Learning a helical surface, one nanobody design at a time

The binder covers a stretch of helical surface where valines and a tryptophan offer nonpolar ground, with glutamates, lysine, arginine and glutamines around them. This surface belongs to a hemerythrin-like domain-containing protein from Burkholderiales. The binder is a nanobody, which reaches the surface mainly with its three CDR loops. Every structure and every binding outcome here is computed, not measured, so experiments could tell a different story.

Target sequence: MMTLSWSDSLTLGVPVLDRMHREFVQRLARVQDADNEHLEPAWRALVEHAAEVFGAEDEWMQATGHAGAASHRSKHHVVLEVMREGLLQAGEGRLLQVREMARQLGSWFVHHVQTLDAALALHLRNTGVDQADSARQVTSSHGPPERILQPVP
Starting nanobody sequence: QVQLVETGGGSVQAGDSLTLSCAASERLFNLVAMGWYRQVPGKEREPVAALYVEIDFTNYADSVEGRFTISRDNAKNTMYLRMSSLKPEDTAVYYCAARILDEDGKPQYYWGQGTQVTVSS

In silico complex, binder last:
């Protein structure tokens, strides 16, 4: 199992995106390196950051009329729901499941950044919104974590 | 209107293999997970296997891990459960289920009608 580390292939050239994505990689690495005692808090910290990143990207896509916004937001919502289910699994002591989820999330993140987030970065550059330092307060989706719903037969 | 249709159930002997299929009636947007549940008469429906679509993660009940494999054919909009080394205790009605987020991000759950699997000793 390989720990995800930051590389130039993840850099999109939009400072606020690159900072948020770098922090995501760092928090995922803490999950991957955590022993059993520290896994749940590390995963919780990653989930909280993912909500902030996805929320910020979703707001920018909506505000700038990005053509791919609906599909991109859909993937954010689905992944966040899965990550929140991981919190439930960690609280139930299913730590191996959380570790496998973390591994798959790493592969997903690299692909997502290099495809959908790269398209977003190009879009932001074309609309003149790539001056990201002026848009540094992103808090609209930072509300309390919602409970993960279980399937009902 | 989403409908899930299970096929592939039947009667087999202990040690045999069987593959269940679950076809969705339409393309599923915002799909979080698909999975299989089973119910023995007089007991509650229990989870068997789940496949999480976007991050490609699978989860199995302890009683079936190593014997059952869940998979999906993206092109056919169909999920499968390959059951090997079947035991009499695997006898149940097997249900396909899908968890899909609505436009408000709230999970909605869709169920098939079920298919009987019977394993004789």
């Amino acid at each position: 199992m390989m720990t995800l580390s930051w590389s130039d292939s993840l850099t999109l050239g939009v400072p606020v995106l690159d900072r948020m994505h770098r922090e995501f990689v760092q928090r995922l690495a803490r999950v991957q390196d955590a022993d059993n005692e520290h896994l749940e808090p590390a995963w919780r910290a990653l989930v909280e950051h993912a909500a902030e990143v996805f929320g910020a990207e979703d707001e920018w896509m909506q505000a700038t009329g990005h053509a791919g916004a609906a599909s991109h937001r859909s993937k954010h919502h689905v992944v966040l729901e899965v990550m929140r289910e991981g919190l439930l699994q960690a609280g139930e002591g299913r730590l191996l499941q959380v570790r496998e989820m973390a591994r798959q999330l790493g592969s997903w993140f690299v692909h997502h950044v290099q495809t959908l987030d790269a398209a977003l970065a190009l879009h932001l550059r074309n609309t003149g919104v790539d001056q990201a330092d002026s848009a540094r307060q992103v808090t609209s989706s930072h509300g309390p974590p919602e409970r993960i719903l279980q399937p009902v037969p | 209107q989403v409908q899930l249709v299970e096929t592939g159930g039947g009667s087999v002997q202990a040690g045999d293999s069987l593959t269940l299929s679950c076809a969705a009636s339409e393309r599923l947007f915002n799909l979080v997970a698909m999975g299989w549940y089973r119910q023995v008469p007089g007991k509650e429906r229990e989870p068997v296997a789940a496949l999480y679509v976007e991050i490609d993660f699978t989860n199995y009940a302890d009683s079936v891990e190593g014997r059952f494999t869940i998979s999906r054919d993206n092109a056919k909009n169909t999920m499968y459960l390959r059951m090997s080394s079947l035991k009499p205790e695997d006898t149940a009605v097997y249900y396909c289920a899908a968890r899909i987020l609505d436009e408000d991000g709230k999970p909605q759950y869709y169920w098939g009608q079920g298919t009987q699997v019977t394993v004789s000793s």

Residues are numbered sequentially along each chain. The starting design is the first current lead, and each later design is compared with whichever lead stands at the time.

Begin with four mutations together: L31R in CDR1, F57L in CDR2, and L101W and Y109W in CDR3. In the binder, Leu31 only grazes the target's Val78, while Phe57 packs on Gln97, Glu100 and Met101. Leu101 covers His77, Val78 and Glu81, and Tyr109 rests on Gln150. Which direction does the predicted affinity for the target move with L31R, F57L, L101W and Y109W? Downward, so the current lead stays. The modelled pose shifts: Leu57 now meets Glu100, Met101 and Gln104, Trp101 moves to Glu81 and Arg84, and Trp109 has little contact left. Binder Asn30 also loses its hydrogen bond to Ser74. Losing the aromatic ring at 57 may contribute, but four mutations made together can't be judged separately.

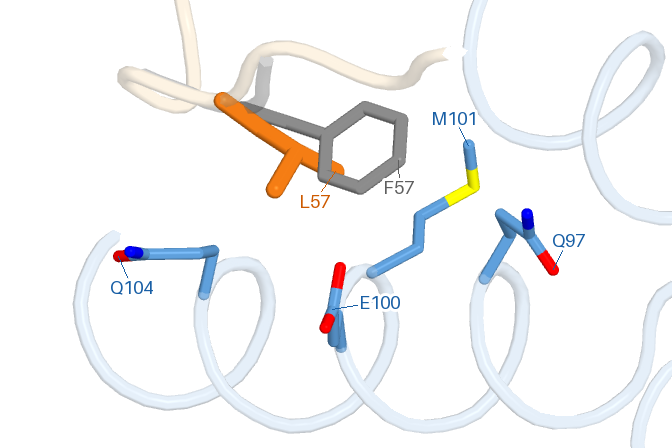
Close-up of F57L, with the old side chain in gray, the new one in orange, and target residues Gln97, Glu100, Met101 and Gln104 in blue. These views use one predicted model apiece and draw its polar contacts as dashes; only those that persist from model to model count as bonds in the text.

Now take position 57 alone, where Phe57 packs on the target's Gln97, Glu100 and Met101. True or false: F57P would cost the binder some of its predicted binding to the target? True, and the predicted loss is large; the lead is unchanged. The model no longer settles on a reliable placement, so there are no new contacts to read. A likely reason is that proline is small and has no aromatic ring to cover this patch.

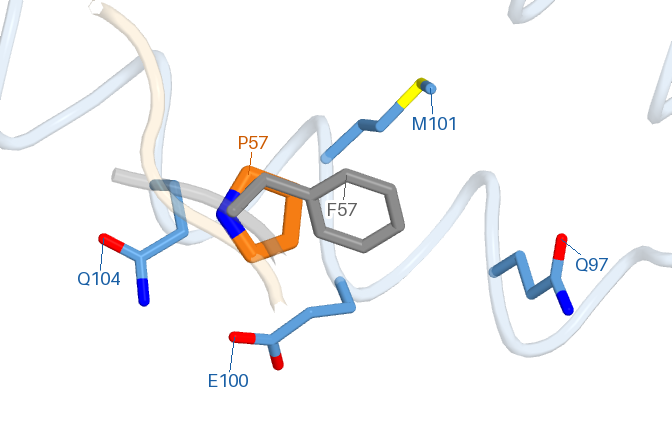
Close-up of F57P, with target residues Gln97, Glu100, Met101 and Gln104.

Next door in CDR2, Ile55 sits against the target's Val79, Val82 and Trp108. Does the I55R variant outperform the current lead at predicted binding? No, it falls far short, and the lead stays. Again the model gives no trustworthy position for the binder. Arginine probably brings an unwelcome charge to a spot lined with nonpolar side chains.

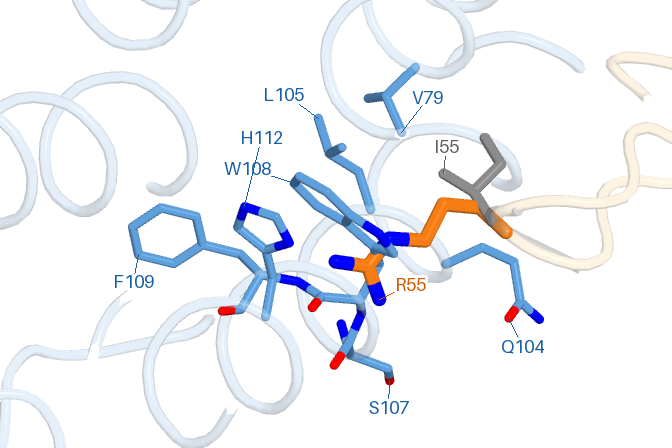
Close-up of I55R, with the variant laid onto the earlier design's pose, near target residues Val79, Gln104, Leu105, Ser107, Trp108, Phe109 and His112.

The same isoleucine can be cut down instead, this time alongside a change in CDR1, where Asn30 hydrogen-bonds to the target's Ser74. Is predicted binding to the target preserved, improved, or reduced following N30Q and I55A? Greatly reduced, and the lead holds. No dependable pose emerges. Alanine may be too small to fill the space isoleucine takes up, though the pair doesn't show how much N30Q matters.

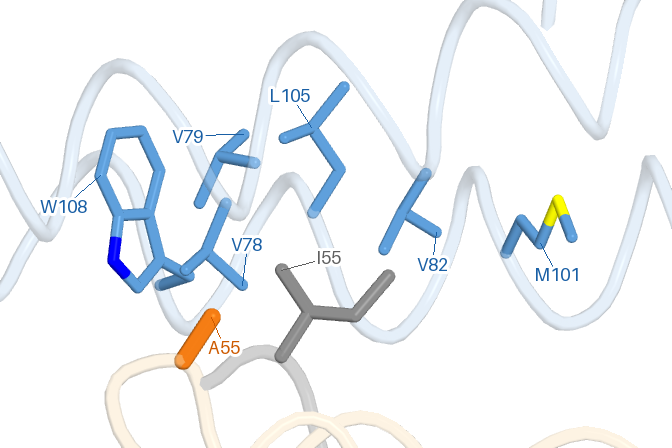
Close-up of I55A, with target residues Val78, Val79, Val82, Met101, Leu105 and Trp108.

Leu31 in CDR1 has only a slight brush with the target's Val78. Would you kindly tell me whether the L31P variant is a gain or a loss for predicted binding, in your view? Seemingly a loss, so the lead remains. Pro31 has the same faint contact with Val78, and nothing else at the interface explains the drop.

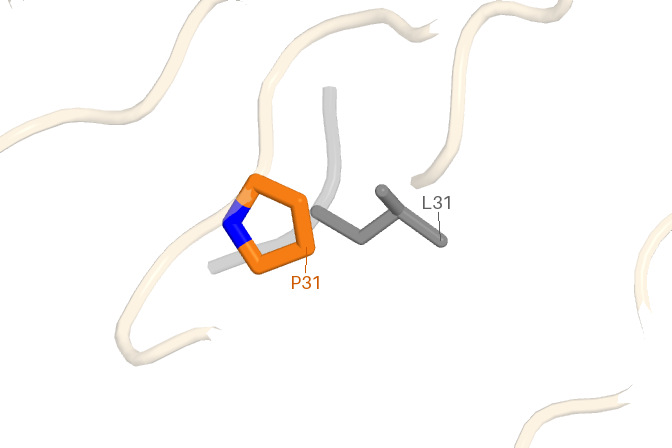
Close-up of L31P, where no target residue is close enough to be drawn.

What if that same Leu31, still only grazing Val78, becomes a larger aromatic residue? Which direction does the predicted affinity move with L31F? Downward, and the lead is kept. Phe31 touches Val78 no more than leucine did. The contacts are silent here too.

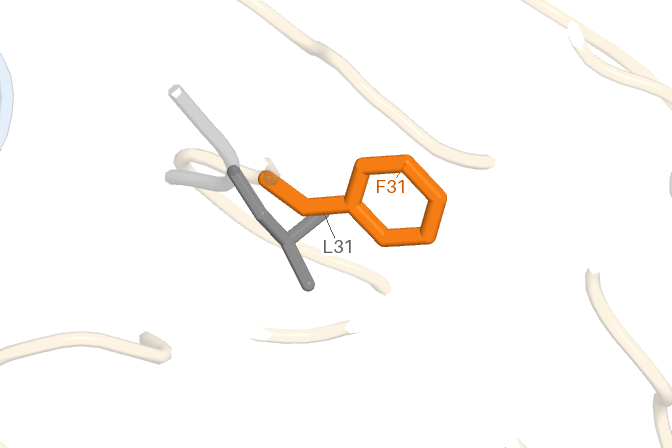
Close-up of L31F, where no target residue is close enough to be drawn.

Two CDR2 residues change next. Asp56 lightly touches the target's Gln104, and Asn59 hydrogen-bonds to Arg94 and Gln97. True or false: D56N with N59M would cost the binder some of its predicted binding? False; it gains, and both mutations carry forward in a new current lead. The pose shifts, Asn56 still touches Gln104 lightly, and Met59 trades its predecessor's hydrogen bonds for packing on Gln89 and Gln97. Removing a negative charge at 56 may suit a surface with several glutamates, but the pair doesn't reveal which mutation helps.

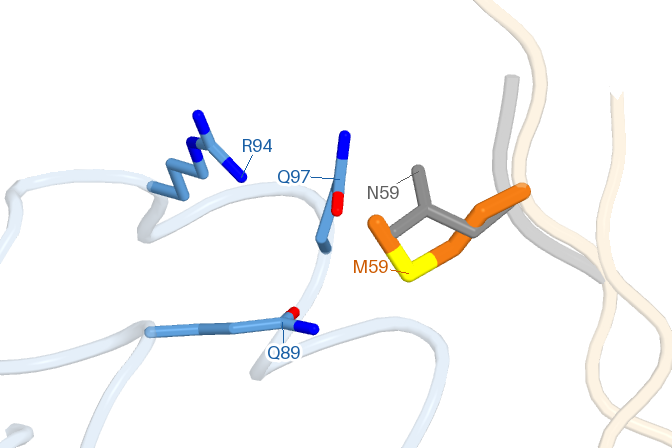
Close-up of N59M, with target residues Gln89, Arg94 and Gln97.

In CDR3, Arg99 forms a salt bridge with the target's Glu85. Does the R99F variant outperform the current lead at predicted binding? No, it underperforms, and the lead stays. The pose shifts and Phe99 packs on Ile148 instead. Phenylalanine has no charge with which to answer a glutamate, which probably accounts for some of the loss.

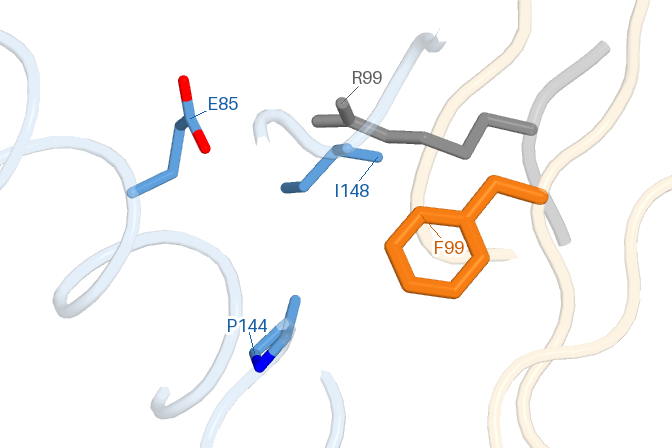
Close-up of R99F, with target residues Glu85, Pro144 and Ile148.

Tyr52 in CDR2 packs on the target's Val82 and Glu85. Is predicted binding preserved, improved, or reduced following Y52W? Reduced, so the lead is unchanged. Trp52 packs on the same two residues, so the listed contacts don't say why the larger ring does worse.

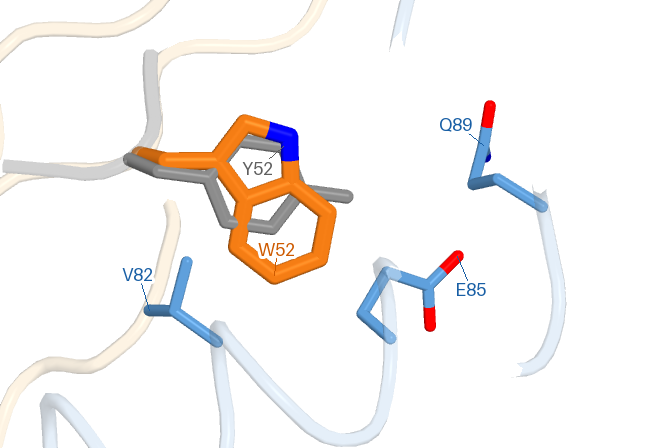
Close-up of Y52W, with target residues Val82, Glu85 and Gln89.

Four mutations now arrive together: L31I, V32A, F57Y and G105Y. Leu31 grazes Val78, Val32 packs on Val78 and Glu81, and Phe57 now covers Gln97, Glu100, Met101 and Gln104. Gly105, in CDR3, has no steady target contact. Would you say this variant is a gain or a loss for predicted binding? Seemingly a loss; none of the four is kept. Tyr105 packs on Arg73 and Ser74, and Arg99 adds a salt bridge with Glu81, but Ile31 loses touch, Ala32 only brushes Val78, and Tyr57 keeps just Met101. The thinner nonpolar contact may outweigh the additions, though the group can't be untangled.

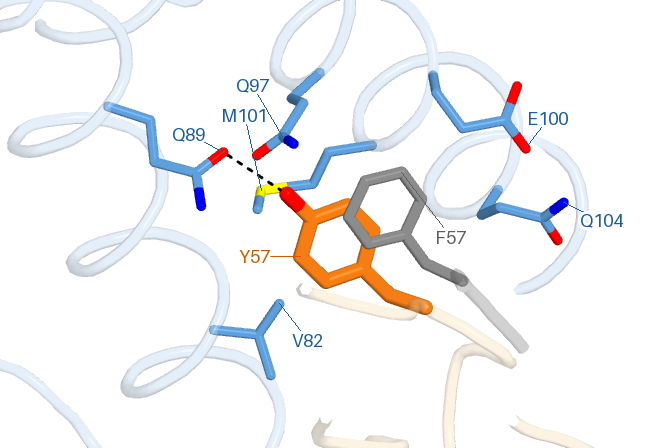
Close-up of F57Y, with target residues Val82, Gln89, Gln97, Glu100, Met101 and Gln104.

Consider one of those mutations by itself, at the glycine that has no steady contact. Which direction does the predicted affinity move with G105Y? Upward, and Tyr105 joins the current lead. It packs on the target's Arg73 and His77, while Arg99 gains a salt bridge with Glu81 and Leu101 gives up its packing there. As the only mutation, G105Y earns the credit, plausibly because an aromatic ring supplies contact that glycine can't.

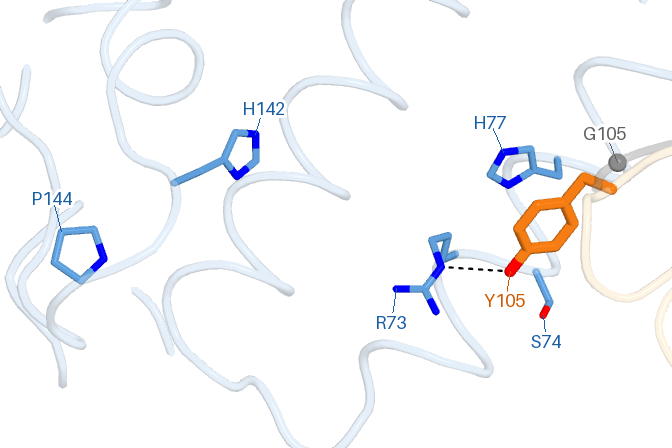
Close-up of G105Y, with target residues Arg73, Ser74, His77, His142 and Pro144.

Arg99 now has salt bridges with both Glu81 and Glu85, and Tyr105 packs on Arg73 and His77. True or false: R99P with Y105F would cost the binder some of its predicted binding? True, and the loss is large; the lead stays. Phe105 still packs on Arg73, Ser74 and His77, but Pro99 moves to Ile148 and Leu149 in a shifted pose. Proline can't form the salt bridges, a probable cause, although Y105F isn't cleared of blame.

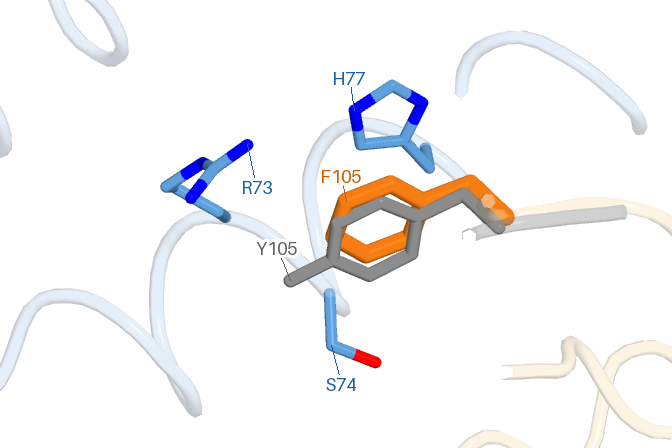
Close-up of Y105F, with the old binder laid onto the new pose, near target residues Arg73, Ser74 and His77.

Next come L31N, E54D, I55L and F57K. Leu31 barely meets Val78. Glu54 pairs with Lys75 in a salt bridge, hydrogen-bonds to Trp108, and packs on both and on Val79. Ile55 covers Val82 and Trp108, and Phe57 spans Gln97, Glu100, Met101 and Gln104. Does this variant outperform the current lead at predicted binding? No, it is far weaker, and the lead stands. The model can't place it with confidence. Swapping an aromatic ring for a charge at 57 may hurt, but the four mutations share the result.

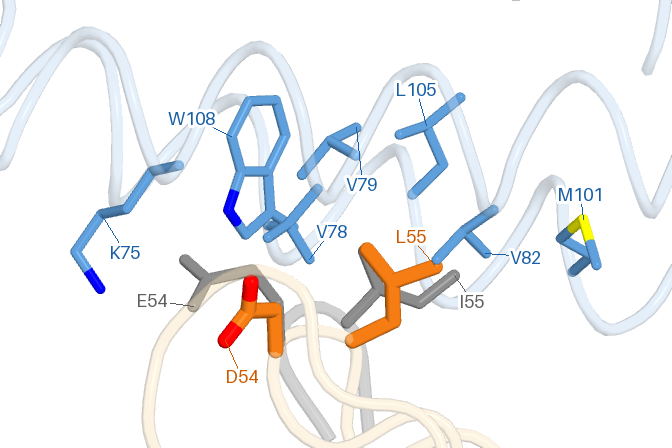
Close-up of I55L and E54D, with the variant laid onto the earlier design's pose, near target residues Lys75, Val78, Val79, Val82, Met101, Leu105 and Trp108.

Another foursome: M34V, V53P, M59N and R99K. Met34 and Val53 have no steady target contact, Met59 packs on Gln89 and Gln97, and Arg99 has its salt bridges with Glu81 and Glu85. Is predicted binding preserved, improved, or reduced? Improved, and all four enter the new current lead, with position 59 back to its starting asparagine. Lys99 keeps both salt bridges and packs on Glu81, and Asn59 packs on Gln97. Tyr52 gains a hydrogen bond to Glu85, and Glu54 adds packing on Val78. Lysine preserves the positive charge that the glutamates seem to favor, but no single mutation can claim the gain.

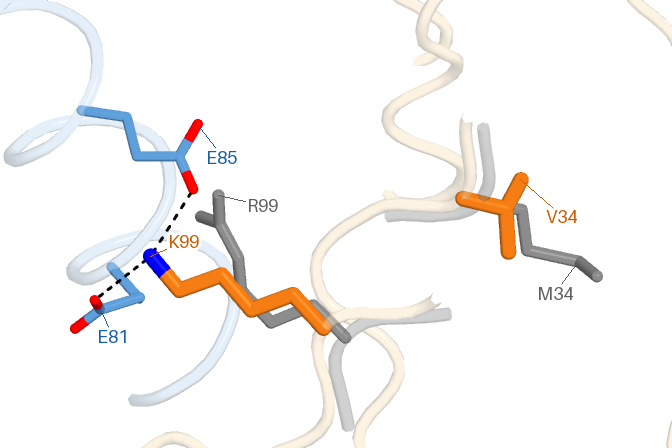
Close-up of R99K and M34V, with target residues Glu81 and Glu85.

Now L31K, Y52D, F57I and N59D. Leu31 grazes Val78, Tyr52 packs on Val82 and Glu85 and hydrogen-bonds to Glu85, Phe57 covers Gln97, Glu100, Met101 and Gln104, and Asn59 packs on Gln97. Is this variant a gain or a loss for predicted binding, in your view? Seemingly a heavy loss, so the lead is untouched. No reliable pose appears. Asp52 would put a negative charge near the target's Glu85, where like charges repel, but the other three mutations may matter as well.

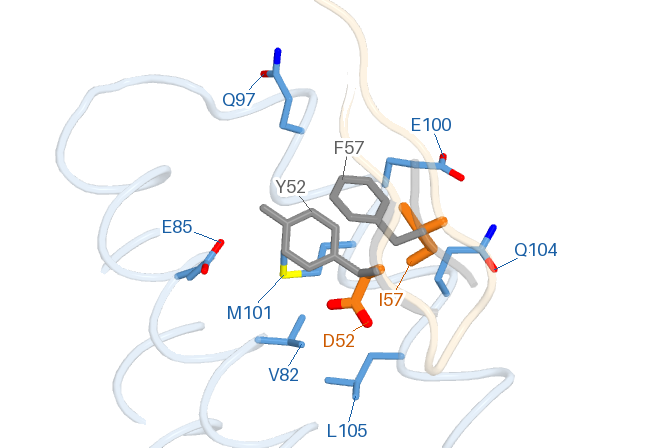
Close-up of Y52D and F57I, with the variant laid onto the earlier design's pose, near target residues Val82, Glu85, Gln97, Glu100, Met101, Gln104 and Leu105.

Two charged binder residues change at once. Glu54 has its salt bridge with Lys75 and hydrogen bond to Trp108, and packs on both along with Val78 and Val79. Lys99 packs on Glu81 and pairs with Glu81 and Glu85. Which direction does the predicted affinity move with E54W and K99V? Sharply downward, and the lead holds. Trp54 keeps only Lys75 and Val78, and Val99 has no steady contact. The hydrogen bonds from Asn30 to Ser74 and from Tyr52 to Glu85 vanish too. Both mutations discard a charge that had an opposite partner, the likeliest common cause.

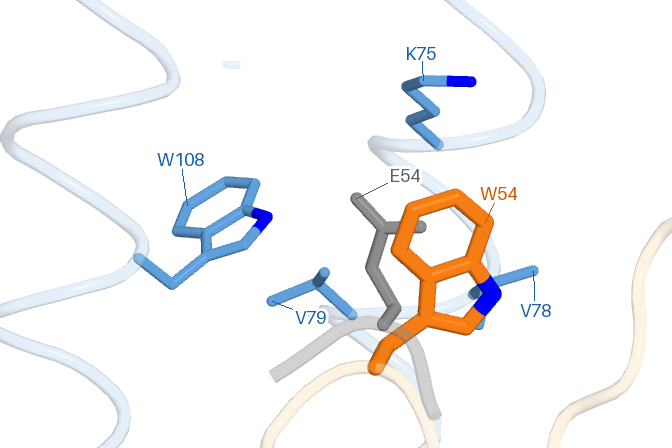
Close-up of E54W, with target residues Lys75, Val78, Val79 and Trp108.

Finally for CDR2's nonpolar side, consider L31M, E54L, I55M and F57W. Leu31 grazes Val78, Glu54 has the contacts just described, Ile55 packs on Val79, Val82 and Trp108, and Phe57 on Gln97, Glu100, Met101 and Gln104. True or false: these mutations would cost the binder some of its predicted binding? True, by a wide margin, and the lead stays. Yet contacts grow: Met55 adds Met101 and Leu105, and Trp57 spreads over Val82, Glu85, Gly86, Gln89, Gln97, Glu100 and Met101. Leu54 still packs on Lys75, Val78 and Val79 but can't form a salt bridge, which may be part of the cost. Asn30 loses its hydrogen bond to Ser74 as well.

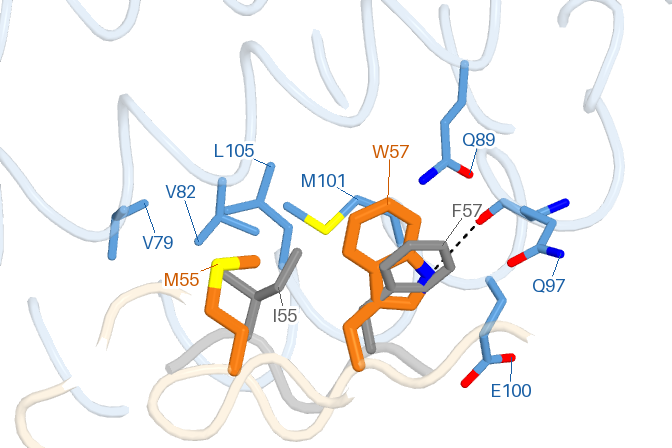
Close-up of F57W and I55M, with the old binder laid onto the new pose, near target residues Val79, Val82, Gln89, Gln97, Glu100, Met101 and Leu105.

The overall best is therefore the current lead carrying M34V, V53P, D56N, R99K and G105Y relative to the start. Its predicted binding is far stronger than the starting design's.

Best design sequence: QVQLVETGGGSVQAGDSLTLSCAASERLFNLVAVGWYRQVPGKEREPVAALYPEINFTNYADSVEGRFTISRDNAKNTMYLRMSSLKPEDTAVYYCAAKILDEDYKPQYYWGQGTQVTVSS

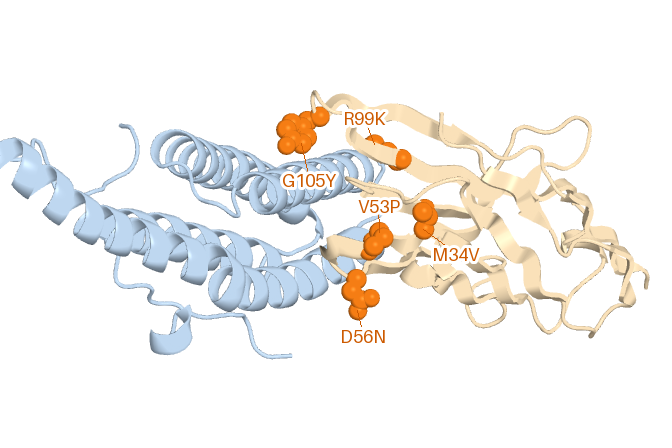
The whole final complex, with the target in pale blue, the binder in pale orange, and the side chains that differ from the start as orange spheres.

What does this target want from a binder? The predictions favor a nonpolar core in CDR2, with isoleucine at 55 and phenylalanine at 57. Arginine at 55 and proline at 57 fail alone, and every other replacement tried at either position belongs to a losing group. They favor glutamate at 54, facing Lys75, though its replacements were never tested alone. Tyrosine suits 52: tryptophan does worse alone, and aspartate sits in a failed group.

In CDR3, a positive charge at 99 suits Glu81 and Glu85; whether lysine beats arginine is unsettled. Tyrosine at 105 is the clearest single gain, while phenylalanine there remains untested alone. Position 59 appears in gains as both methionine and asparagine, so its preference is open. Leucine at 31 is best left alone, even though its contacts don't explain why. Above all, the predictions advise against putting charge into the nonpolar core, removing charges that have partners, or counting contacts as proof of better binding.